Designing a small protein to bind an ABC transporter ATPase

The target is an ABC transporter ATPase from a Chitinophagales bacterium; the chain shown may be one domain of it.

Target sequence: MIDFHIDFTPEAKVWVYQSSRGFTADEIHRLNKQLAAFAKQWTAHNNQLHAAGKVIEDRFILLMVDTAVNDASGCSIDKSVHFIKSLESELHVDLFNRTIVNYKIRDKIHTTTISQLQELISAGEINNETPTYNSLVQTKKEFDEEFITPLRHSWLKQFVKV

The binder is a small designed protein of 87 residues.

Starting design: NPPLSIAEMAEIVRRIISTLEQNPELIRLLIGLIEAAGEVSPEFERSARALIRLIQMNLEDIERLIRELIRAIRDRRRAERGEPPPQ

Computed backbone of the complex, before any changes:
Amino acid sequence: MIDFHIDFTPEAKVWVYQSSRGFTADEIHRLNKQLAAFAKQWTAHNNQLHAAGKVIEDRFILLMVDTAVNDASGCSIDKSVHFIKSLESELHVDLFNRTIVNYKIRDKIHTTTISQLQELISAGEINNETPTYNSLVQTKKEFDEEFITPLRHSWLKQFVKV
Amino acid sequence: NPPLSIAEMAEIVRRIISTLEQNPELIRLLIGLIEAAGEVSPEFERSARALIRLIQMNLEDIERLIRELIRAIRDRRRAERGEPPPQ
Repeated sequence: MIDFHIDFTPEAKVWVYQSSRGFTADEIHRLNKQLAAFAKQWTAHNNQLHAAGKVIEDRFILLMVDTAVNDASGCSIDKSVHFIKSLESELHVDLFNRTIVNYKIRDKIHTTTISQLQELISAGEINNETPTYNSLVQTKKEFDEEFITPLRHSWLKQFVKV
Repeated sequence: NPPLSIAEMAEIVRRIISTLEQNPELIRLLIGLIEAAGEVSPEFERSARALIRLIQMNLEDIERLIRELIRAIRDRRRAERGEPPPQ
């Protein structure tokens, strides 16, 4: 959920980093300050990017660049990756693990792996209606439309039998 | 900014290995999807594209880490020769 009052183009570039644990309230407060400071300093070719960053749902870190204004460069993306790695060290989490799956049960987010998903379905903990999180989204349009989807509509559906 | 220590460069190498180790699972899932498919349905395409994107994102991460390591080696050599960092 992006609530920082930014009217970015649908083609704005998005990076989502997901955690296997929830962030604490103190961590979220500090992270949002660090993300805002990074976005304010984030440049490409010595020009300020029109960018934003925020913790989403206590578990995801979102960075966004409004490509209608100017575009991130390879060097500017490298700076953002370096910044995220510094957050990993501070938080003691892995923000680059792409084999985990976050899903929501009764307003609480849980983490599993792709390989363990079928076991949870067989146990009745996850079903076709369970909201799952798509960390693959790369544009604002994809984020707005595809970040949270029920399992039946997610790319994960083909790897499980519900 | 001082050049990275040997220990910091070794950590970059360990991160490359860690990131690379995710791909065998993702590739096995993709192989399984292809082997089970009787046709290329929209559902198959969605899942295949997602796996390919995940594998590509890991490869991009590895590429960035390799560039970082190469830069770190270059910067350390310059510092050892007494040269200033590049602009």

Two of its helices lie against the target. On helix 1, Leu29 and Leu33 pack on a greasy patch that includes the target's Ile114 and Phe159, while Arg15 forms a salt bridge with the target's Glu88. On helix 2, Ala50, Leu51 and Leu54 pack around the target's Trp155. Nearby, Arg53 pairs with Glu142, Asp61 with Arg98, Arg64 and Arg67 with Asp78, and Glu68 with Lys85. The interface therefore has a greasy middle and many charged pairs around it.

Every structure and every binding outcome described here is calculated, and none has been measured in a laboratory. Each step tries one mutation on the running best, which is replaced only when the prediction improves.

1. What happens if the small residue facing Trp155 grows, with Ala50 to Val? In the starting design, Ala50 on helix 2 packs on that target tryptophan. Computed binding goes down by a wide margin, so the starting design remains the running best. The model finds no reliable placement for the Val50 variant, leaving no new contacts to read. A likely reason is size: valine is bulkier, and there may be no room for it.

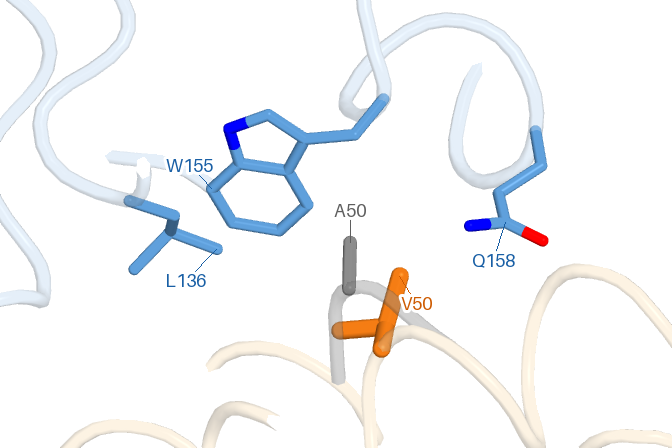
Ala50 to Val on the binder, with the old side chain in gray, the new one in orange, and the target's Leu136, Trp155 and Gln158 in blue. Each close-up shows one of several predicted models, with close polar atoms joined by dashes; the text follows the consensus of the predictions, so the two can differ.

2. Can a shorter greasy side chain do the work of a longer one, with Leu33 to Val? Leu33, on helix 1, packs on the target's Gln158 and Phe159. The variant is less likely to bind, by the model, and is set aside. Val33 still packs on Phe159 but loses Gln158, and elsewhere the binder's Arg64 no longer packs on Asp78. Valine is smaller than leucine, which probably explains the lost contact at this position.

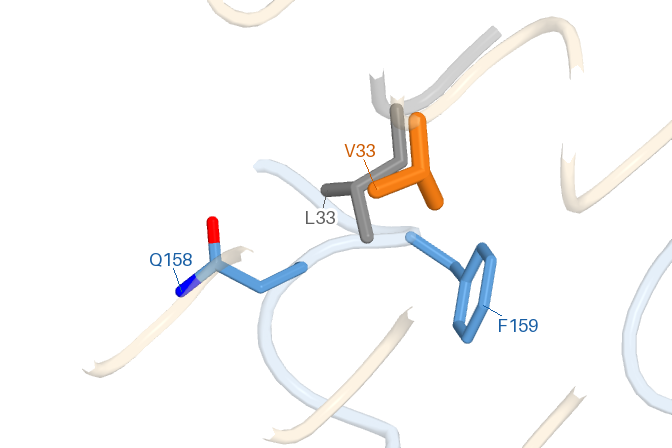
Leu33 to Val on the binder, beside the target's Gln158 and Phe159.

3. Does the position near the target's Glu88 need a charge, or only a polar group? The mutation is Arg15 to Gln, on helix 1, where the arginine forms a salt bridge with Glu88. It is predicted to be strongly harmful, and the running best stands. The model gives no dependable pose for Gln15, so its contacts cannot be compared. Glutamine is neutral and cannot replace the salt bridge, which is the probable cause.

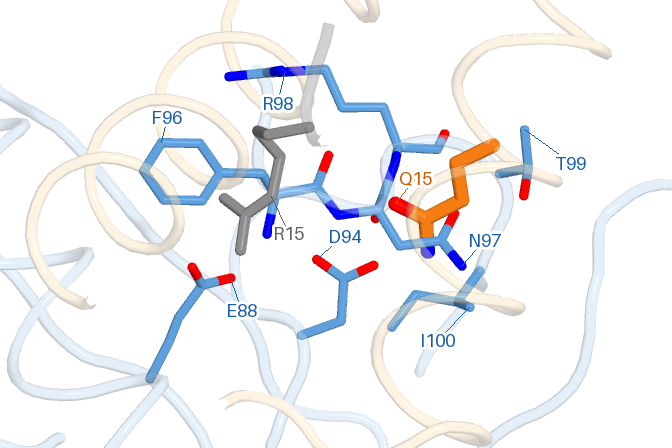
Arg15 to Gln, with the variant laid onto the earlier design's pose, near the target's Glu88, Asp94, Phe96, Asn97, Arg98, Thr99 and Ile100.

4. What if the residue at position 50 shrinks instead, with Ala50 to Gly? The alanine packs on Trp155, and glycine has no side chain to do so. The modelled interaction gets stronger, and Gly50 is carried forward in a new running best. Gly50 itself makes only slight contact with the target's Leu136 and Trp155. Around it, Arg15 now packs on Lys85, and Glu25 packs on Ile114 and hydrogen-bonds to the backbone of Ser115, while Leu26, Glu43 and Arg46 each lose a contact. Extra room may let the helices settle better, which also fits the poor result with valine.

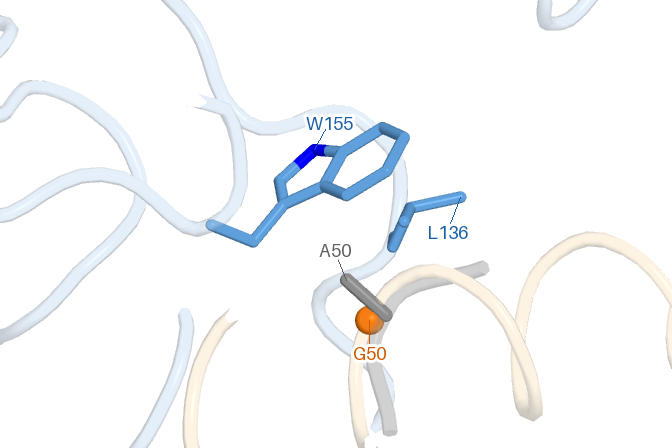
Ala50 to Gly on the binder, beside the target's Leu136 and Trp155.

5. How exact is the fit of Leu29, tested here with Leu29 to Val? In the running best, this helix 1 leucine packs on the target's Ile114, Trp155 and Phe159. The trimmed version is much less likely to bind, by the model, and is not kept. Val29 holds on to Ile114 and Phe159 but loses Trp155. Leu51 also gives up Phe159, and Phe44 gives up Gln158, though Arg46 now packs on Trp155. The smaller side chain probably fills the greasy patch less well.

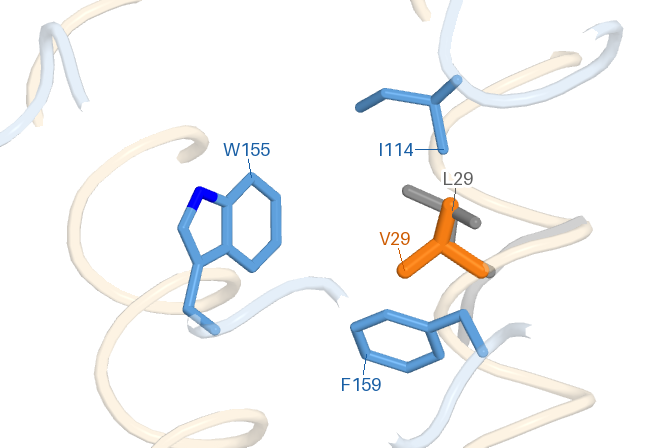
Leu29 to Val on the binder, beside the target's Ile114, Trp155 and Phe159.

6. Could an aromatic ring replace a charged anchor, with Arg53 to Tyr? Arg53, on helix 2, forms a salt bridge with Glu142, hydrogen-bonds to the backbone of Leu136, and packs on Leu136 and Gln138. Computed binding falls sharply, and Arg53 stays. No trustworthy pose emerges for Tyr53. Tyrosine carries no positive charge to pair with Glu142, which is a likely part of the problem.

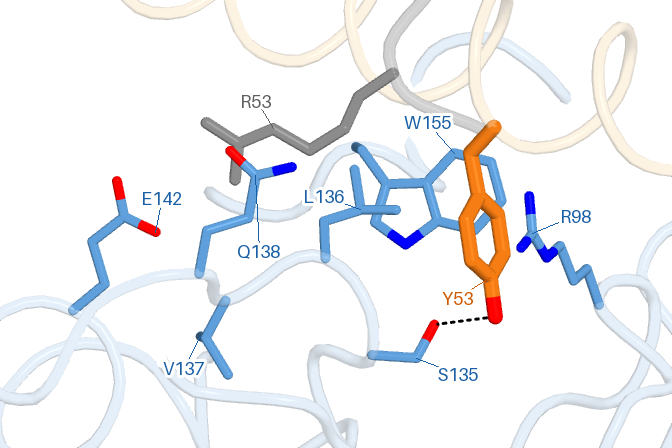
Arg53 to Tyr on the binder, near the target's Arg98, Ser135, Leu136, Val137, Gln138, Glu142 and Trp155.

7. Glycine is accepted at position 50; is it also accepted three residues earlier, with Ser47 to Gly? Ser47 hydrogen-bonds to the backbone of the target's Trp155 and Gln158 and packs on Gln158 and Phe159. This mutation is predicted to be very harmful, and the running best is unchanged. Gly47 only grazes Trp155, Gln158 and Phe159. Contacts made by Arg15, Gln22 and Asn58 also disappear. Glycine has no hydroxyl group, so the serine's hydrogen bonds are presumably what is missed.

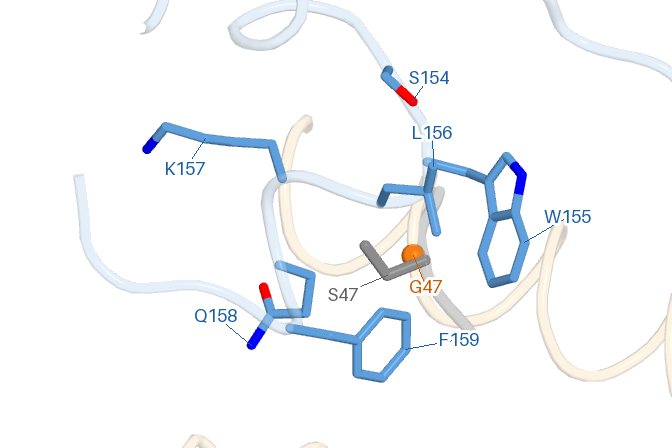
Ser47 to Gly on the binder, near the target's Ser154, Trp155, Leu156, Lys157, Gln158 and Phe159.

8. Does a large aromatic side chain add anything at position 43, with Glu43 to Trp? The glutamate, on helix 2, packs on the target's Lys157. Computed binding is essentially unchanged, so the mutation looks harmless but is not adopted. Trp43 packs on Lys157 and Gln158 and hydrogen-bonds to Gln158, while Ser41 and Arg46 also gain contacts. The new contacts do not explain why there is no benefit; one possibility is that losing a negative charge beside Lys157 offsets them.

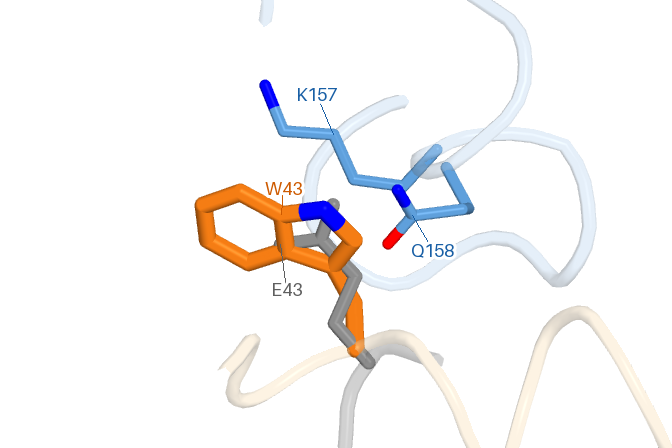
Glu43 to Trp on the binder, beside the target's Lys157 and Gln158.

9. What follows from reversing a charge, with Glu68 to Lys? Glu68, on helix 2, forms a salt bridge with the target's Lys85 and packs on His82. The modelled interaction becomes far weaker, and the glutamate is retained. Lys68 has only a faint contact with His82, and Arg64 stops packing on Asp78. Two positive charges repel, so lysine facing Lys85 is a plausible culprit.

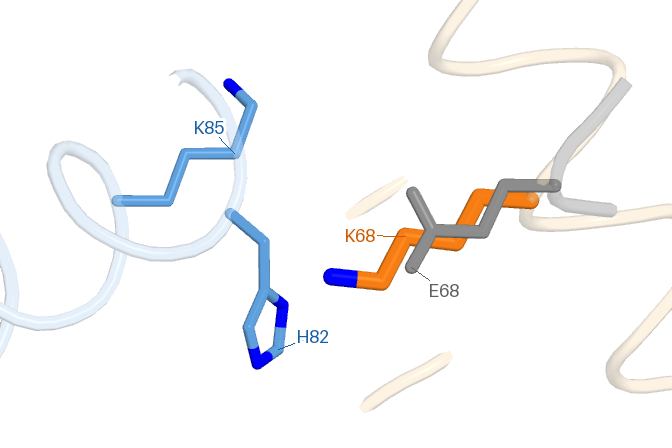
Glu68 to Lys on the binder, beside the target's His82 and Lys85.

10. If size and greasiness stay the same, does the shape of the side chain matter? Leu54 to Ile tests this on helix 2, where the leucine packs on the target's Arg98, Leu136 and Trp155. The model sees no real difference, and the running best keeps Leu54. Ile54 packs on the same three residues. Nearby, Met57 gains Gln138, while Leu51 loses Phe159 and Arg53 loses its packing on Leu136. The two side chains are equally large and greasy, which probably makes them interchangeable here.

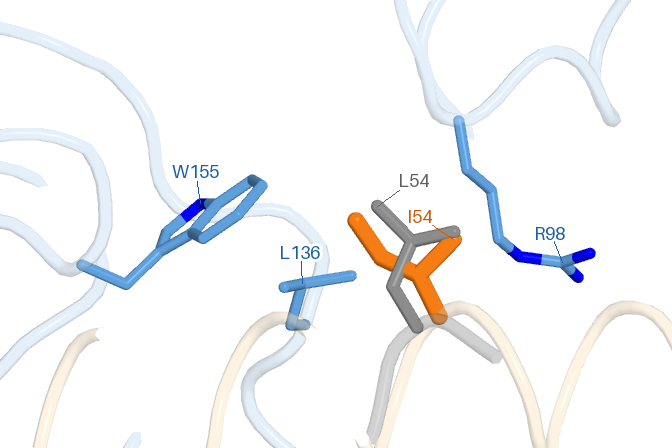
Leu54 to Ile on the binder, beside the target's Arg98, Leu136 and Trp155.

11. Can the same charge sit on a slightly longer side chain, with Asp61 to Glu? Asp61, on helix 2, forms a salt bridge with the target's Arg98. Computed binding goes down, and the aspartate remains. Glu61 pairs with Lys85 instead and packs on Phe96, while Glu68 loses its own salt bridge with Lys85. The extra length seems to let the charge change partners, leaving Arg98 without this one.

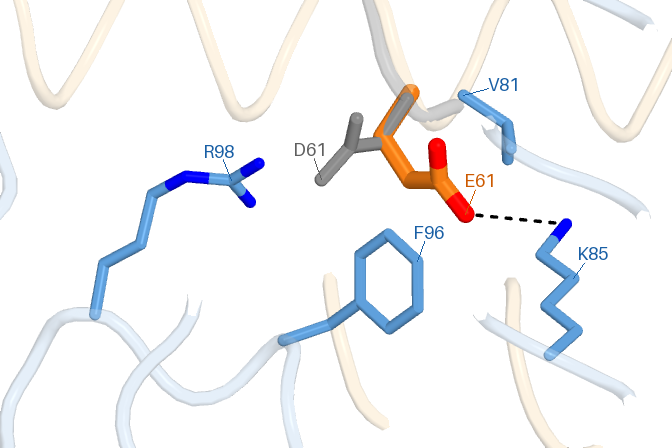
Asp61 to Glu on the binder, near the target's Val81, Lys85, Phe96 and Arg98.

12. Would a greasy side chain serve at position 15, with Arg15 to Leu? In the running best, Arg15 forms its salt bridge with Glu88 and packs on Lys85. The variant is far less likely to bind, by the model, and goes no further. Leu15 keeps no lasting contact with the target. Glu68 swaps its salt bridge with Lys85 for a hydrogen bond to His82, and Gln22 and Phe44 each lose a contact. Leucine, like glutamine before it, cannot pair with Glu88.

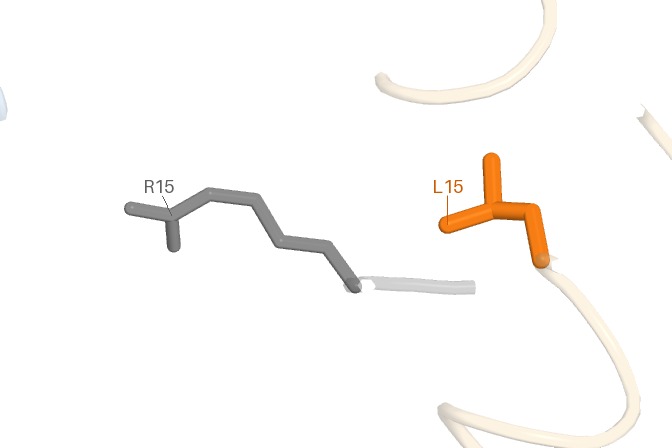
Arg15 to Leu, with the old binder laid onto the new pose and no target residue close enough to be drawn.

13. If valine is too small at position 29, is something larger better? Leu29 to Tyr puts an aromatic ring where the leucine packs on Ile114, Trp155 and Phe159. This too is predicted to be severely harmful, and Leu29 holds its place. Tyr29 packs on Ile114 and Phe159 but not Trp155. Met57 gains Gln138, yet Glu25 loses its contacts with Ile114 and Ser115. Tyrosine is bulkier and more polar than leucine, and probably disturbs its neighbors.

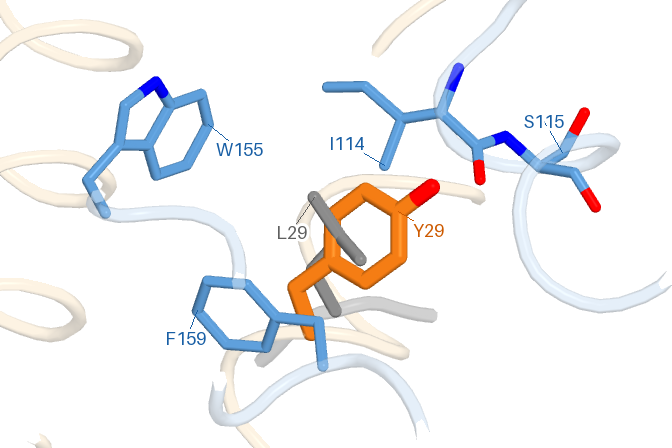
Leu29 to Tyr on the binder, near the target's Ile114, Ser115, Trp155 and Phe159.

14. Can a residue that does not touch the target matter? Ile70 to Arg changes a helix 2 position with no lasting contact. Computed binding goes up, and Arg70 joins Gly50 in the running best. Yet Arg70 has no lasting contact either, and no other contact changes. The contacts therefore do not explain the gain; an effect of the added positive charge at a distance is possible but untested.

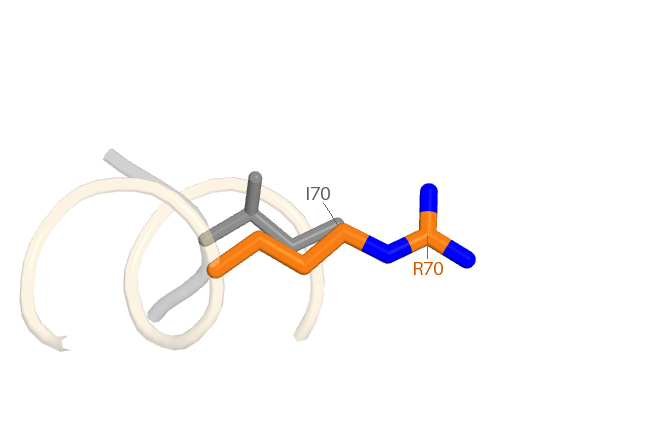
Ile70 to Arg on the binder, with no target residue close enough to be drawn.

15. Could broad packing make up for a lost salt bridge, with Glu68 to Trp? Here Glu68 pairs with the target's Lys85. The mutation is predicted to be harmful, and the glutamate stays. Trp68 packs on Asp78, Val81, His82 and Lys85, which is more surface than before. However, Arg15 no longer packs on Lys85 and now sits near it as a like charge. The missing negative charge beside Lys85 is the likely cost.

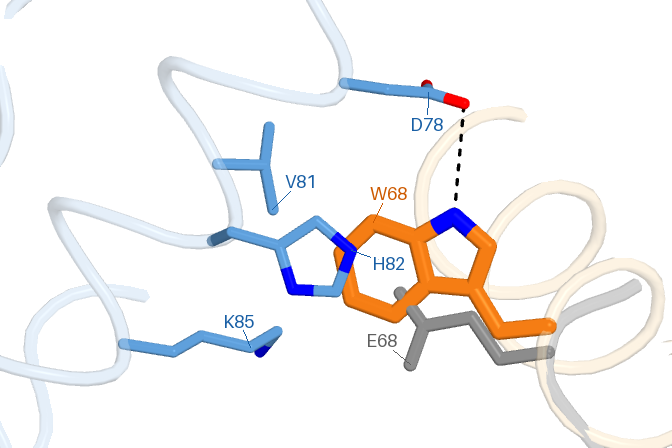
Glu68 to Trp on the binder, near the target's Asp78, Val81, His82 and Lys85.

16. Does Asp61 to Glu fare differently now that Arg70 is present? The aspartate still forms its salt bridge with Arg98. The answer is no: computed binding drops, this time by a large amount, and Asp61 is kept. Glu61 again pairs with Lys85 and packs on Phe96, and Glu25 loses its packing on Ile114. The change of partner recurs, so the longer side chain again seems to be the trouble.

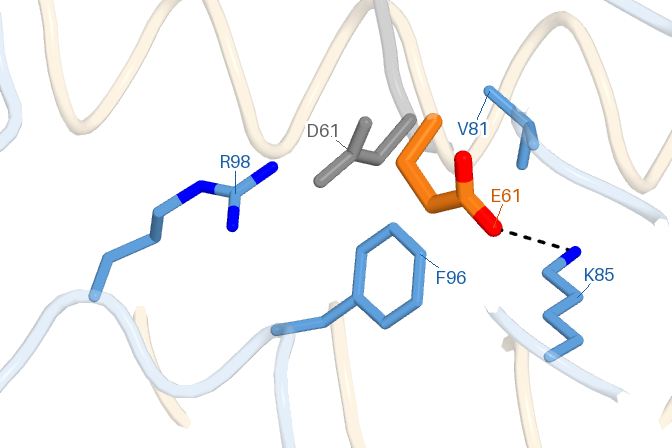
Asp61 to Glu on the binder carrying Arg70, near the target's Val81, Lys85, Phe96 and Arg98.

17. Is there something to gain at the edge of the interface, with Ala36 to Glu? Ala36, on helix 1, makes only marginal contact with the target's Gln158. The modelled interaction gets weaker, and the alanine remains. Glu36 touches Gln158 just as lightly. The visible losses are elsewhere: Gln22 drops its hydrogen bond to the backbone of Phe96, and Phe44 stops packing on Gln158. Nothing at position 36 itself explains why.

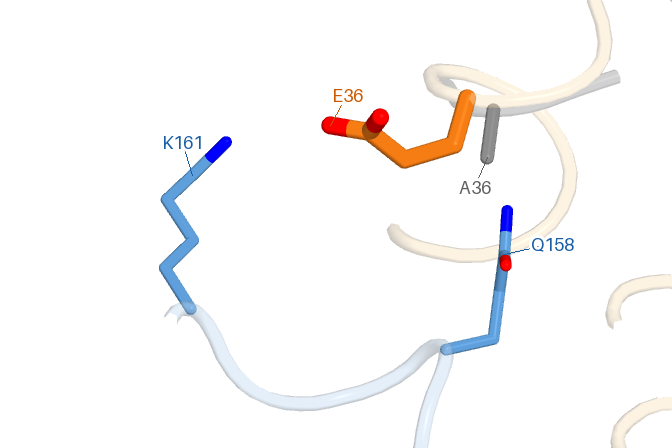
Ala36 to Glu on the binder, near the target's Gln158 and Lys161.

18. Can a shorter polar residue replace Gln22, with Gln22 to Ser? The glutamine, on helix 1, hydrogen-bonds to the backbone of the target's Phe96 and Arg98 and packs on Asn97 and Thr99. The variant is less likely to bind, by the model, and Gln22 stays. Ser22 has only a slight contact with Thr99. Leu33 gains Gln158, but Arg15 and Glu25 lose packing. Serine is polar too, but probably too short to reach the same partners.

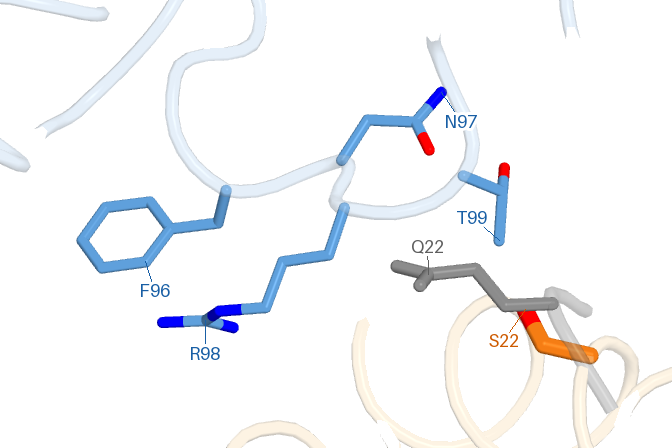
Gln22 to Ser on the binder, near the target's Phe96, Asn97, Arg98 and Thr99.

The overall best is the starting design with two mutations, Ala50 to Gly and Ile70 to Arg. Its predicted binding is far better than that of the start.

Final design: NPPLSIAEMAEIVRRIISTLEQNPELIRLLIGLIEAAGEVSPEFERSARGLIRLIQMNLEDIERLIRELRRAIRDRRRAERGEPPPQ

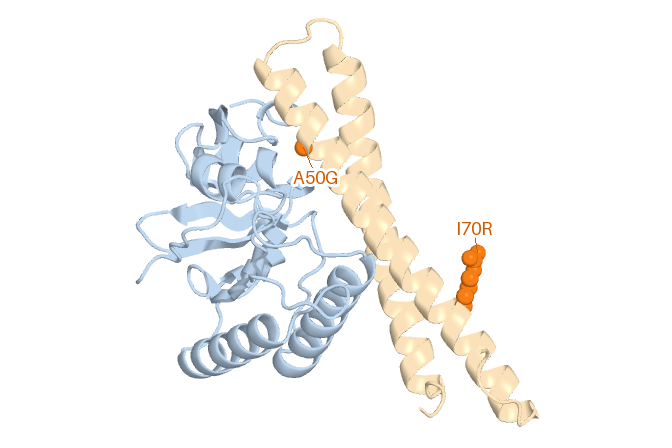
The whole final complex, with the target in pale blue, the binder in pale orange, and the side chains that differ from the start as orange spheres.

What, then, does this target want from a binder? The predictions favor charges matched to its own: arginine at positions 15 and 53, facing Glu88 and Glu142, and acids at 61 and 68, facing Arg98 and Lys85. Length counts as well as charge, since glutamate falls short of aspartate at 61 in both attempts. The greasy patch around Ile114, Trp155 and Phe159 favors leucine at 29 over both smaller and larger side chains, and leucine over valine at 33. Position 54 accepts leucine or isoleucine.

Gln22 and Ser47 appear to earn their places by hydrogen-bonding to the target's backbone, and the shorter replacements tried there do worse. Position 50 favors the smallest residue, so bulk beside Trp155 is best avoided. Position 43 tolerates tryptophan without benefit. Arginine at 70 is favored for reasons the contacts do not show, and glutamate at 36 is disfavored with equally little explanation. Above all, the predictions advise against giving up a matched charge for extra packing, as tryptophan at 68 shows. Asn58, Arg64 and Arg67 also touch the target in the final model, but no mutation tests them, so their importance remains open.